Binder replacements on an HK97 gp10 family phage protein

The binder covers one side of a helix and the neighboring strands of its target, an HK97 gp10 family phage protein from Cohnella. This surface mixes nonpolar and acidic side chains. All structures here are predicted, and the binding outcomes are computed from them, not measured.

Target sequence: MKLEQHELTRTVKGKIMEAERKFGKLCDELLLKYGPIAAEKQLDVEIALHRTGHDSFTPYYRSGITMDVSRKGGKSDTHRVVIWECQREFLGIPTKRNLPGSKVIGEYMDEPYEQVAQELIKRLESYLKD

Starting binder, a 78-residue helical miniprotein: MTEREEQYEFLRATEERLRRELKELMRAGPGDERTRRDFLRLKRNFLIALRLLVALFGFKPDGFEEEVIAWAREQYGQ

Co-folded model of the target and the binder:
């Protein structure tokens, strides 16, 4: 869901931060539940929330989940879920420069929490079968 | 072994492995962008495992976590 600059309110920032908190807690819970099982099968599981800064409305801020599953010494399989990212645009084109007439826009994830949680669980369980 | 004991052993093993990997990278010194990204990923996961050990099991950190944070700030501006 795209948000224009005038929609980047304090209430929306609170919604983003709450989603980040919930997904961070989910990452911890999944790591605790599936980490020991994966380790018994010689799989390294890393599940983490990451943020590229402190202010959700700073251009190029990005937050999300990265799940990495690998066999020791083997290939890593990476899954990413973006929660929120913020960009600067000039005439609809992403730019790193604060040009006159540029604006800040954001994109919030479309999927509800429960759908993402179930997708992560299904993906983890698929690695642990066979 | 209980689920709680399995969680403890998993977190301890994870923390110990990441500690060793971080020590090796710190001894080798800062590297290229790939090395920087690997270090910051290892640091993040080390701190997660440590935080869970502290919160769930009363584990007492020995100060290495502060050393890693300081090193990352000094070498990578993070």
């Amino acid at each position: 869901m795209k948000l224009e600059q005038h929609e980047l309110t304090r209430t929306v920032k609170g919604k983003i931060m709450e989603a980040e908190r919930k997904f961070g807690k989910l990452c911890d819970e999944l790591l605790l539940k599936y980490g020991p099982i994966a380790a018994e099968k010689q799989l390294d599981v890393e599940i983490a929330l990451h943020r590229t800064g402190h202010d959700s409305f700073t251009p190029y801020y990005r937050s999300g989940i990265t799940m990495d599953v690998s066999r020791k010494g083997g290939k890593s399989d990476t899954h990413r879920v973006v929660i929120w990212e913020c960009q600067r645009e000039f005439l609809g084109i992403p730019t790193k420069r604060n040009l006159p007439g540029s604006k800040v826009i954001g994109e919030y994830m479309d999927e509800p929490y429960e759908q993402v949680a179930q997708e992560l669980i299904k993906r983890l369980e698929s690695y642990l079968k066979d | 072994m209980t689920e709680r004991e399995e969680q403890y052993e998993f977190l301890r093993a994870t923390e110990e492995r990441l500690r060793r990997e971080l020590k090796e990278l710190m001894r080798a010194g800062p590297g290229d962008e790939r090395t920087r990204r690997d270090f910051l990923r290892l640091k993040r996961n080390f701190l997660i495992a440590l935080r869970l050990l502290v919160a769930l099991f009363g584990f007492k950190p020995d100060g290495f976590e502060e050393e890693v944070i300081a090193w990352a700030r000094e070498q990578y501006g993070q």

Each variant is made from, and compared with, the best design so far. Replacements are always in the binder.

Q: F10, in the binder's first helix, rests against target L31, G35, P36 and A39. What does F10W do?

A: Predicted affinity is about the same, and the starting design stays. The binder docks differently, with W10 against target F90, I93, T95, R97 and L99 and hydrogen-bonded to T95. The larger ring may fit the original patch poorly.

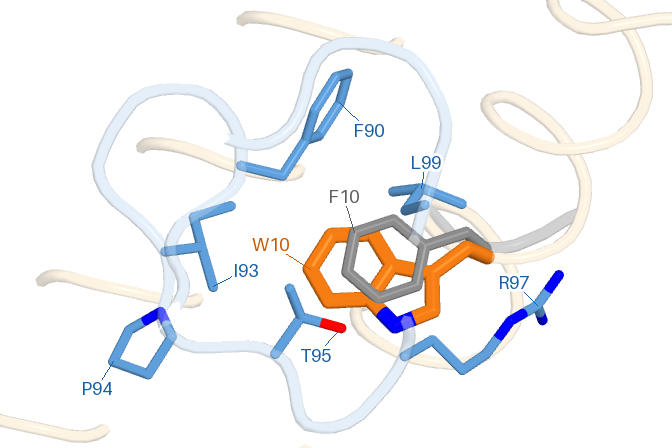
F10W near target F90, I93, T95, R97 and L99, with the old binder laid onto the new pose, the old side chain gray, the new one orange and target residues blue. Only one of the repeated predictions is pictured each time, with dashes for its possible hydrogen bonds; some don't hold up in repeat predictions, and the text doesn't count them.

Q: Q7 touches target L32, and R51, in the second helix, forms a salt bridge with target D28. What follows from Q7V with R51I?

A: Computed binding goes down, and both are dropped. The model cannot place this variant reliably, so its contacts are unknown. Losing the charge opposite D28 is a plausible cause.

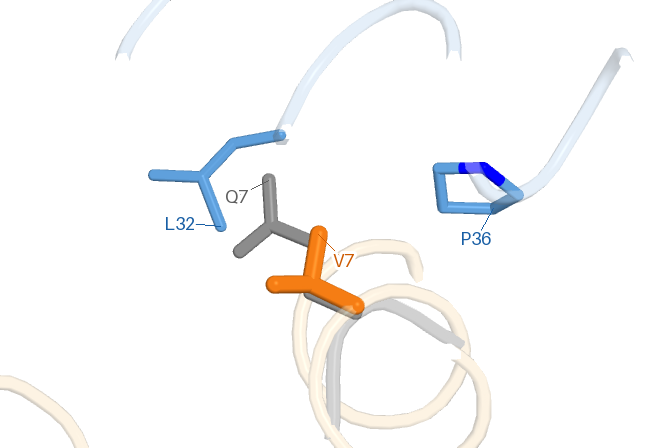
Q7V overlaid on the earlier pose, near target L32 and P36.

Q: Besides F10 and R51, the second helix's R44 and L56 meet the target, at A48 and L32 respectively. How do F10M, R44W, R51N and L56M fare together?

A: They are predicted to destabilize the complex and are discarded. The docking is uncertain. Both a ring and a salt bridge are removed, and either loss could matter.

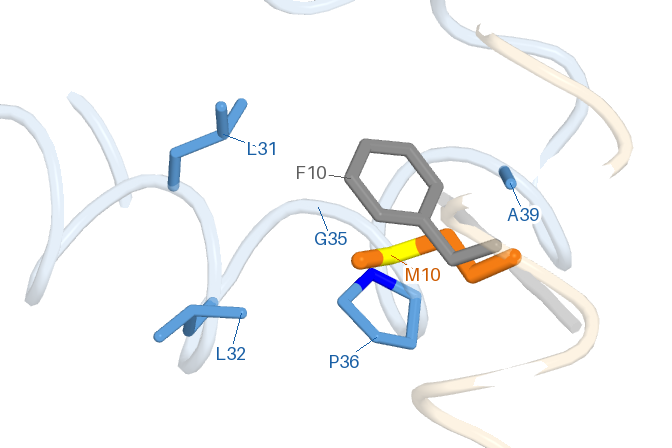
F10M overlaid on the earlier pose, near target L31, G35, P36 and A39.

Q: Binder L11 touches target L32, R17 grazes D44, R44 meets A48, and N45 hydrogen-bonds to E46. What about L11V, R17Y, R44Y and N45D?

A: Predicted affinity is lower, so none is kept. No dependable pose emerges. Removing arginines and adding a carboxylate near target E46 probably suits this acidic region poorly.

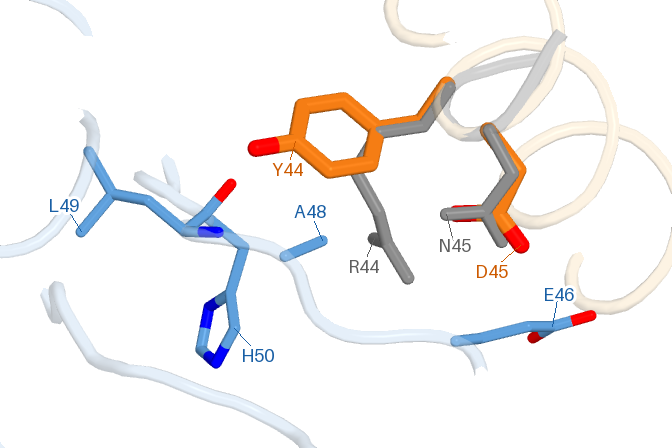
N45D and R44Y overlaid on the earlier pose, near target E46, A48 and H50.

Q: Q7 and F10 both lie against the target helix. What happens with Q7E and F10Y?

A: Computed binding goes down, and the pair is set aside. The placement is unclear. A new charge beside nonpolar target L32 may be costly, but the two effects cannot be separated.

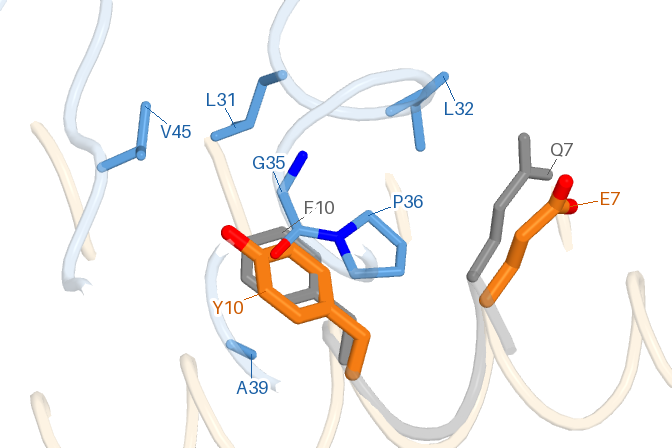
F10Y and Q7E overlaid on the earlier pose, near target L31, L32, P36 and A39.

Q: R41, in the second helix, forms a salt bridge with target E46, while F10 covers the patch around P36. How do F10N and R41E fare?

A: The pair is predicted to destabilize the complex and is dropped. No pose is convincing. Glutamate would be expected to repel E46, and asparagine offers little nonpolar surface.

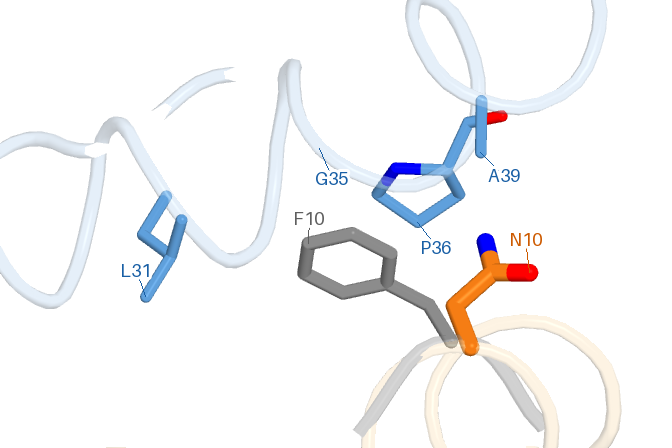
F10N overlaid on the earlier pose, near target L31, G35, P36 and A39.

Q: F10 sits on the target helix and R44 on target A48. What do F10Q and R44S do?

A: Predicted affinity is lower, and the starting design remains. The binder's position is unresolved. Both new side chains are polar and smaller, so they may leave nonpolar surface uncovered.

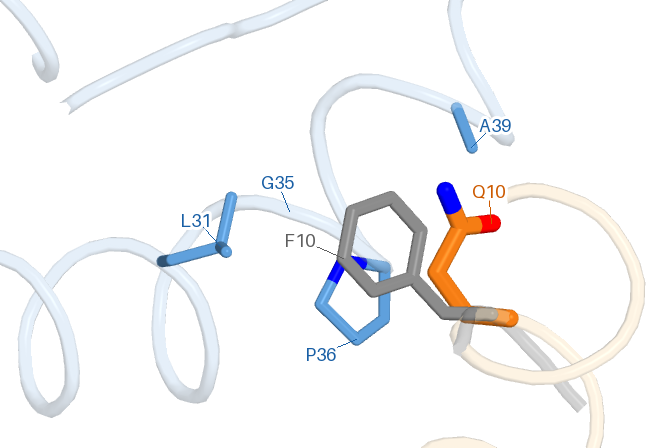
F10Q overlaid on the earlier pose, near target L31, G35, P36 and A39.

Q: Binder E6 lies near the like-charged target E40, I48 touches A48, and R41 and R51 pair with E46 and D28. What comes of E6D, R41Y, I48Q and R51H?

A: Computed binding goes down, so none carries forward. There is no reliable docking. D6 keeps the negative charge, while the arginines' salt bridges are probably forfeited.

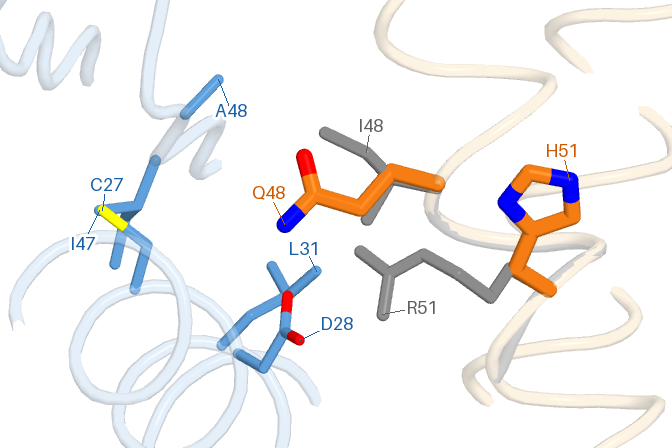
I48Q and R51H overlaid on the earlier pose, near target D28, L31 and A48.

Q: L11 contacts target L32, and R41 pairs with target E46. What about L11Y with R41Q?

A: The variant is predicted to destabilize the complex and is discarded. Its pose is uncertain. Tyrosine may crowd L32, and neutral glutamine cannot form a salt bridge.

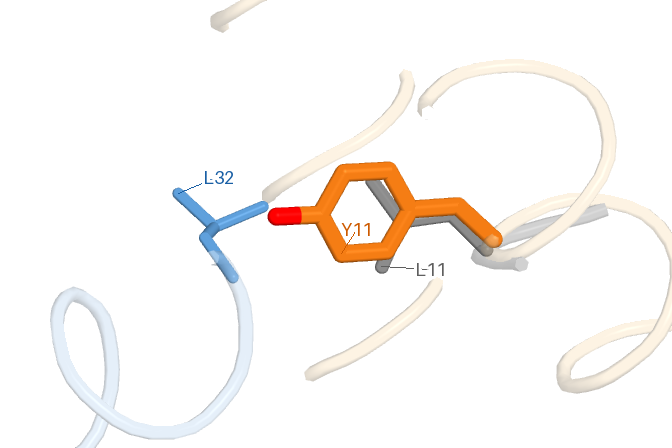
L11Y overlaid on the earlier pose, near target L32.

Q: What does R41N alone do, at the position that pairs with target E46?

A: Predicted affinity is lower, and R41 stays. This single replacement is enough to leave the docking unresolved. A long, positive side chain seems to matter here, consistent with the earlier variants at 41.

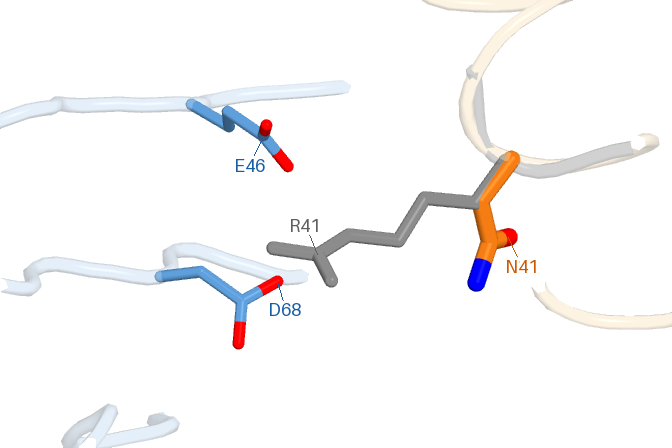
R41N overlaid on the earlier pose, near target E46 and D68.

Q: F10 lies over target G35 and P36, and N45 hydrogen-bonds to target E46. How do F10M and N45R fare?

A: Computed binding goes down, and both are dropped. No trustworthy pose explains why. Arginine might be expected to suit E46, but any benefit could be masked by losing the ring at 10.

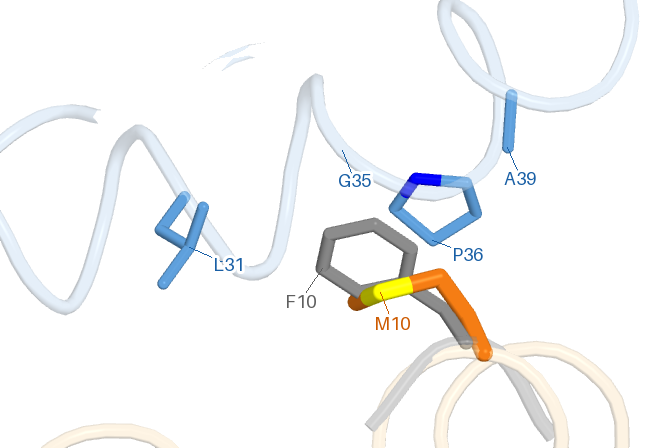
F10M overlaid on the earlier pose, near target L31, G35, P36 and A39.

Q: F10 covers its patch on the target helix, while L18, further along the binder's first helix, has no consistent contact. What follows from F10Y with L18K?

A: Predicted affinity is much higher, and this becomes the best design so far. Y10 keeps the same target neighbors, and K18 forms salt bridges with target D44 and E46. Binder R17 now pairs with D44, and R41 touches target D68. The added charge pairing is the likeliest reason, though neither replacement is tested alone.

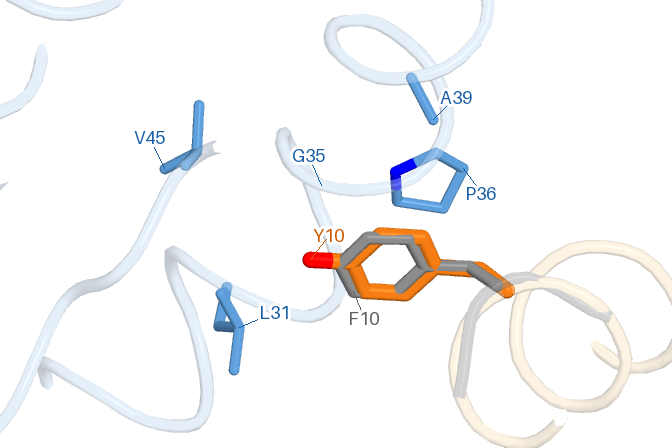
F10Y near target L31, G35, P36, A39 and V45.

Q: R51 forms a salt bridge with target D28. What does R51Q do?

A: Computed binding goes down sharply, so R51 stays. Q51 makes no lasting contact with the target. The lost charge pair is probably responsible, which fits the earlier variants at 51.

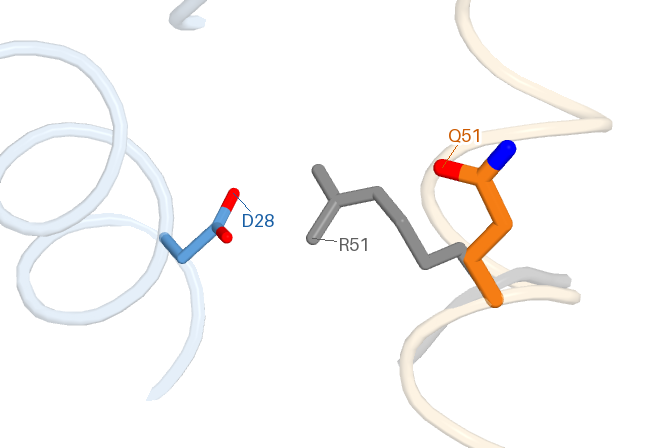
R51Q near target D28.

Q: L56 rests against target L32. What happens with L56K?

A: It is predicted to stabilize the complex and joins the best design so far. K56 still touches L32, so the contacts do not explain the gain. Its carbon chain may substitute for leucine while its charge complements the acidic surface.

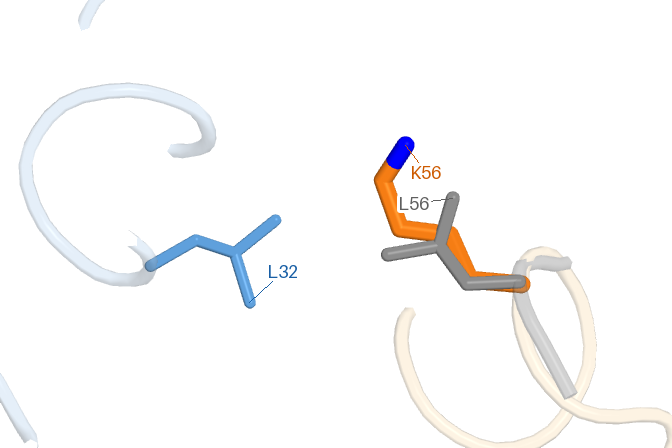
L56K near target L32.

Q: D38, in the binder's second helix, has no regular target contact. What about D38E?

A: Predicted affinity is essentially unchanged, and D38 stays. E38 also makes no regular contact and carries the same charge, which probably explains the indifference.

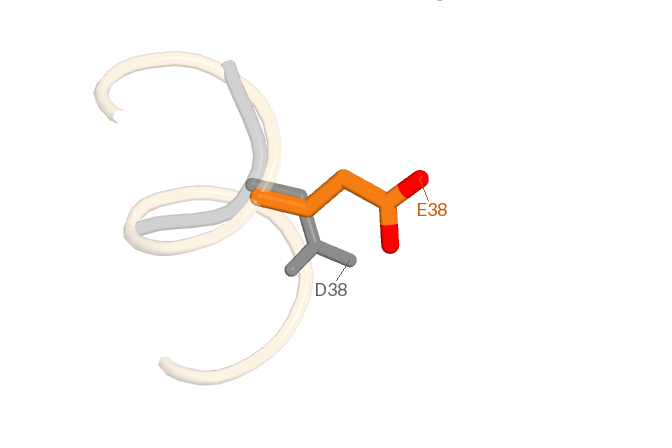
D38E, with no target residue close enough to be drawn.

Q: Q7 and K56 touch target L32, Y10 covers the patch around P36, and R41 engages target E46, D68 and S76. How do Q7L, Y10I, R41S and K56Y fare?

A: Computed binding goes down steeply, and all are discarded. The binder has no reliable placement. Losing the ring at 10 and the charges at 41 and 56 could each contribute.

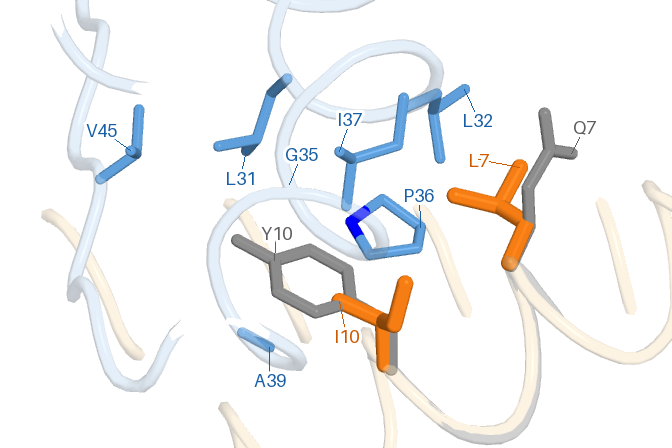
Y10I and Q7L overlaid on the earlier pose, near target L31, L32, P36 and A39.

Q: Binder I48 touches target A48, while binder T14, A49 and the third helix's E66 make no consistent contact. What do T14V, I48H, A49I and E66R do?

A: Predicted affinity is higher, and all four are kept. H48 still touches target A48 and adds a hydrogen bond to D28. I49 brushes target L31, while V14 and R66 make no consistent contact. Binder N45 loses its hydrogen bond to E46, and L52 its contact with L32. The bond to D28 and a more positive net charge may help, but no replacement is isolated.

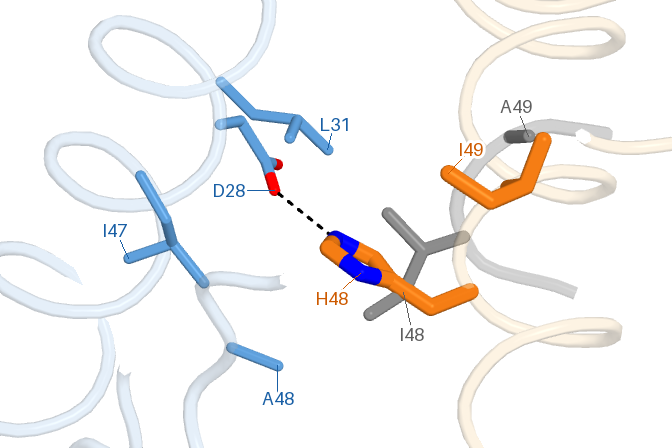
I48H and A49I near target D28, L31, I47 and A48.

This variant is the overall best, with a confidently modelled interface and much higher predicted affinity than the start. It carries F10Y, T14V, L18K, I48H, A49I, L56K and E66R.

Final sequence: MTEREEQYEYLRAVEERKRRELKELMRAGPGDERTRRDFLRLKRNFLHILRLLVAKFGFKPDGFEREVIAWAREQYGQ

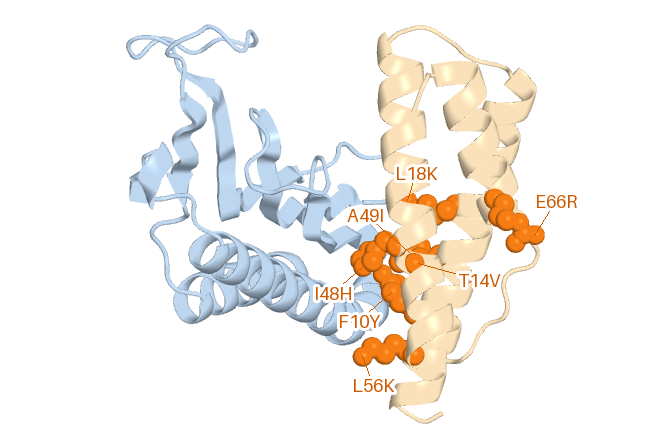
The final complex, with the target pale blue, the binder pale orange and side chains that differ from the start as orange spheres.

On the target helix, the predictions favor phenylalanine or tyrosine at binder position 10, over L31, G35, P36 and A39, with binder Q7 and L11 against L32. Tryptophan shifts the pose, and nonaromatic residues at 10 appear only in variants with lower predicted affinity, always alongside other replacements.

On the strands, they favor long, positive side chains: binder R17 and K18 at target D44, and K18 and R41 at target E46, with R41 also reaching D68 and S76. Near target D28, they favor a hydrogen-bond donor such as binder H48. Binder R51 and K56 are each supported by a single replacement, although neither shows a steady contact in the final model. Above all, the predictions argue against removing the positive charge at 41 or 51, and more tentatively against adding acidic residues opposite this surface.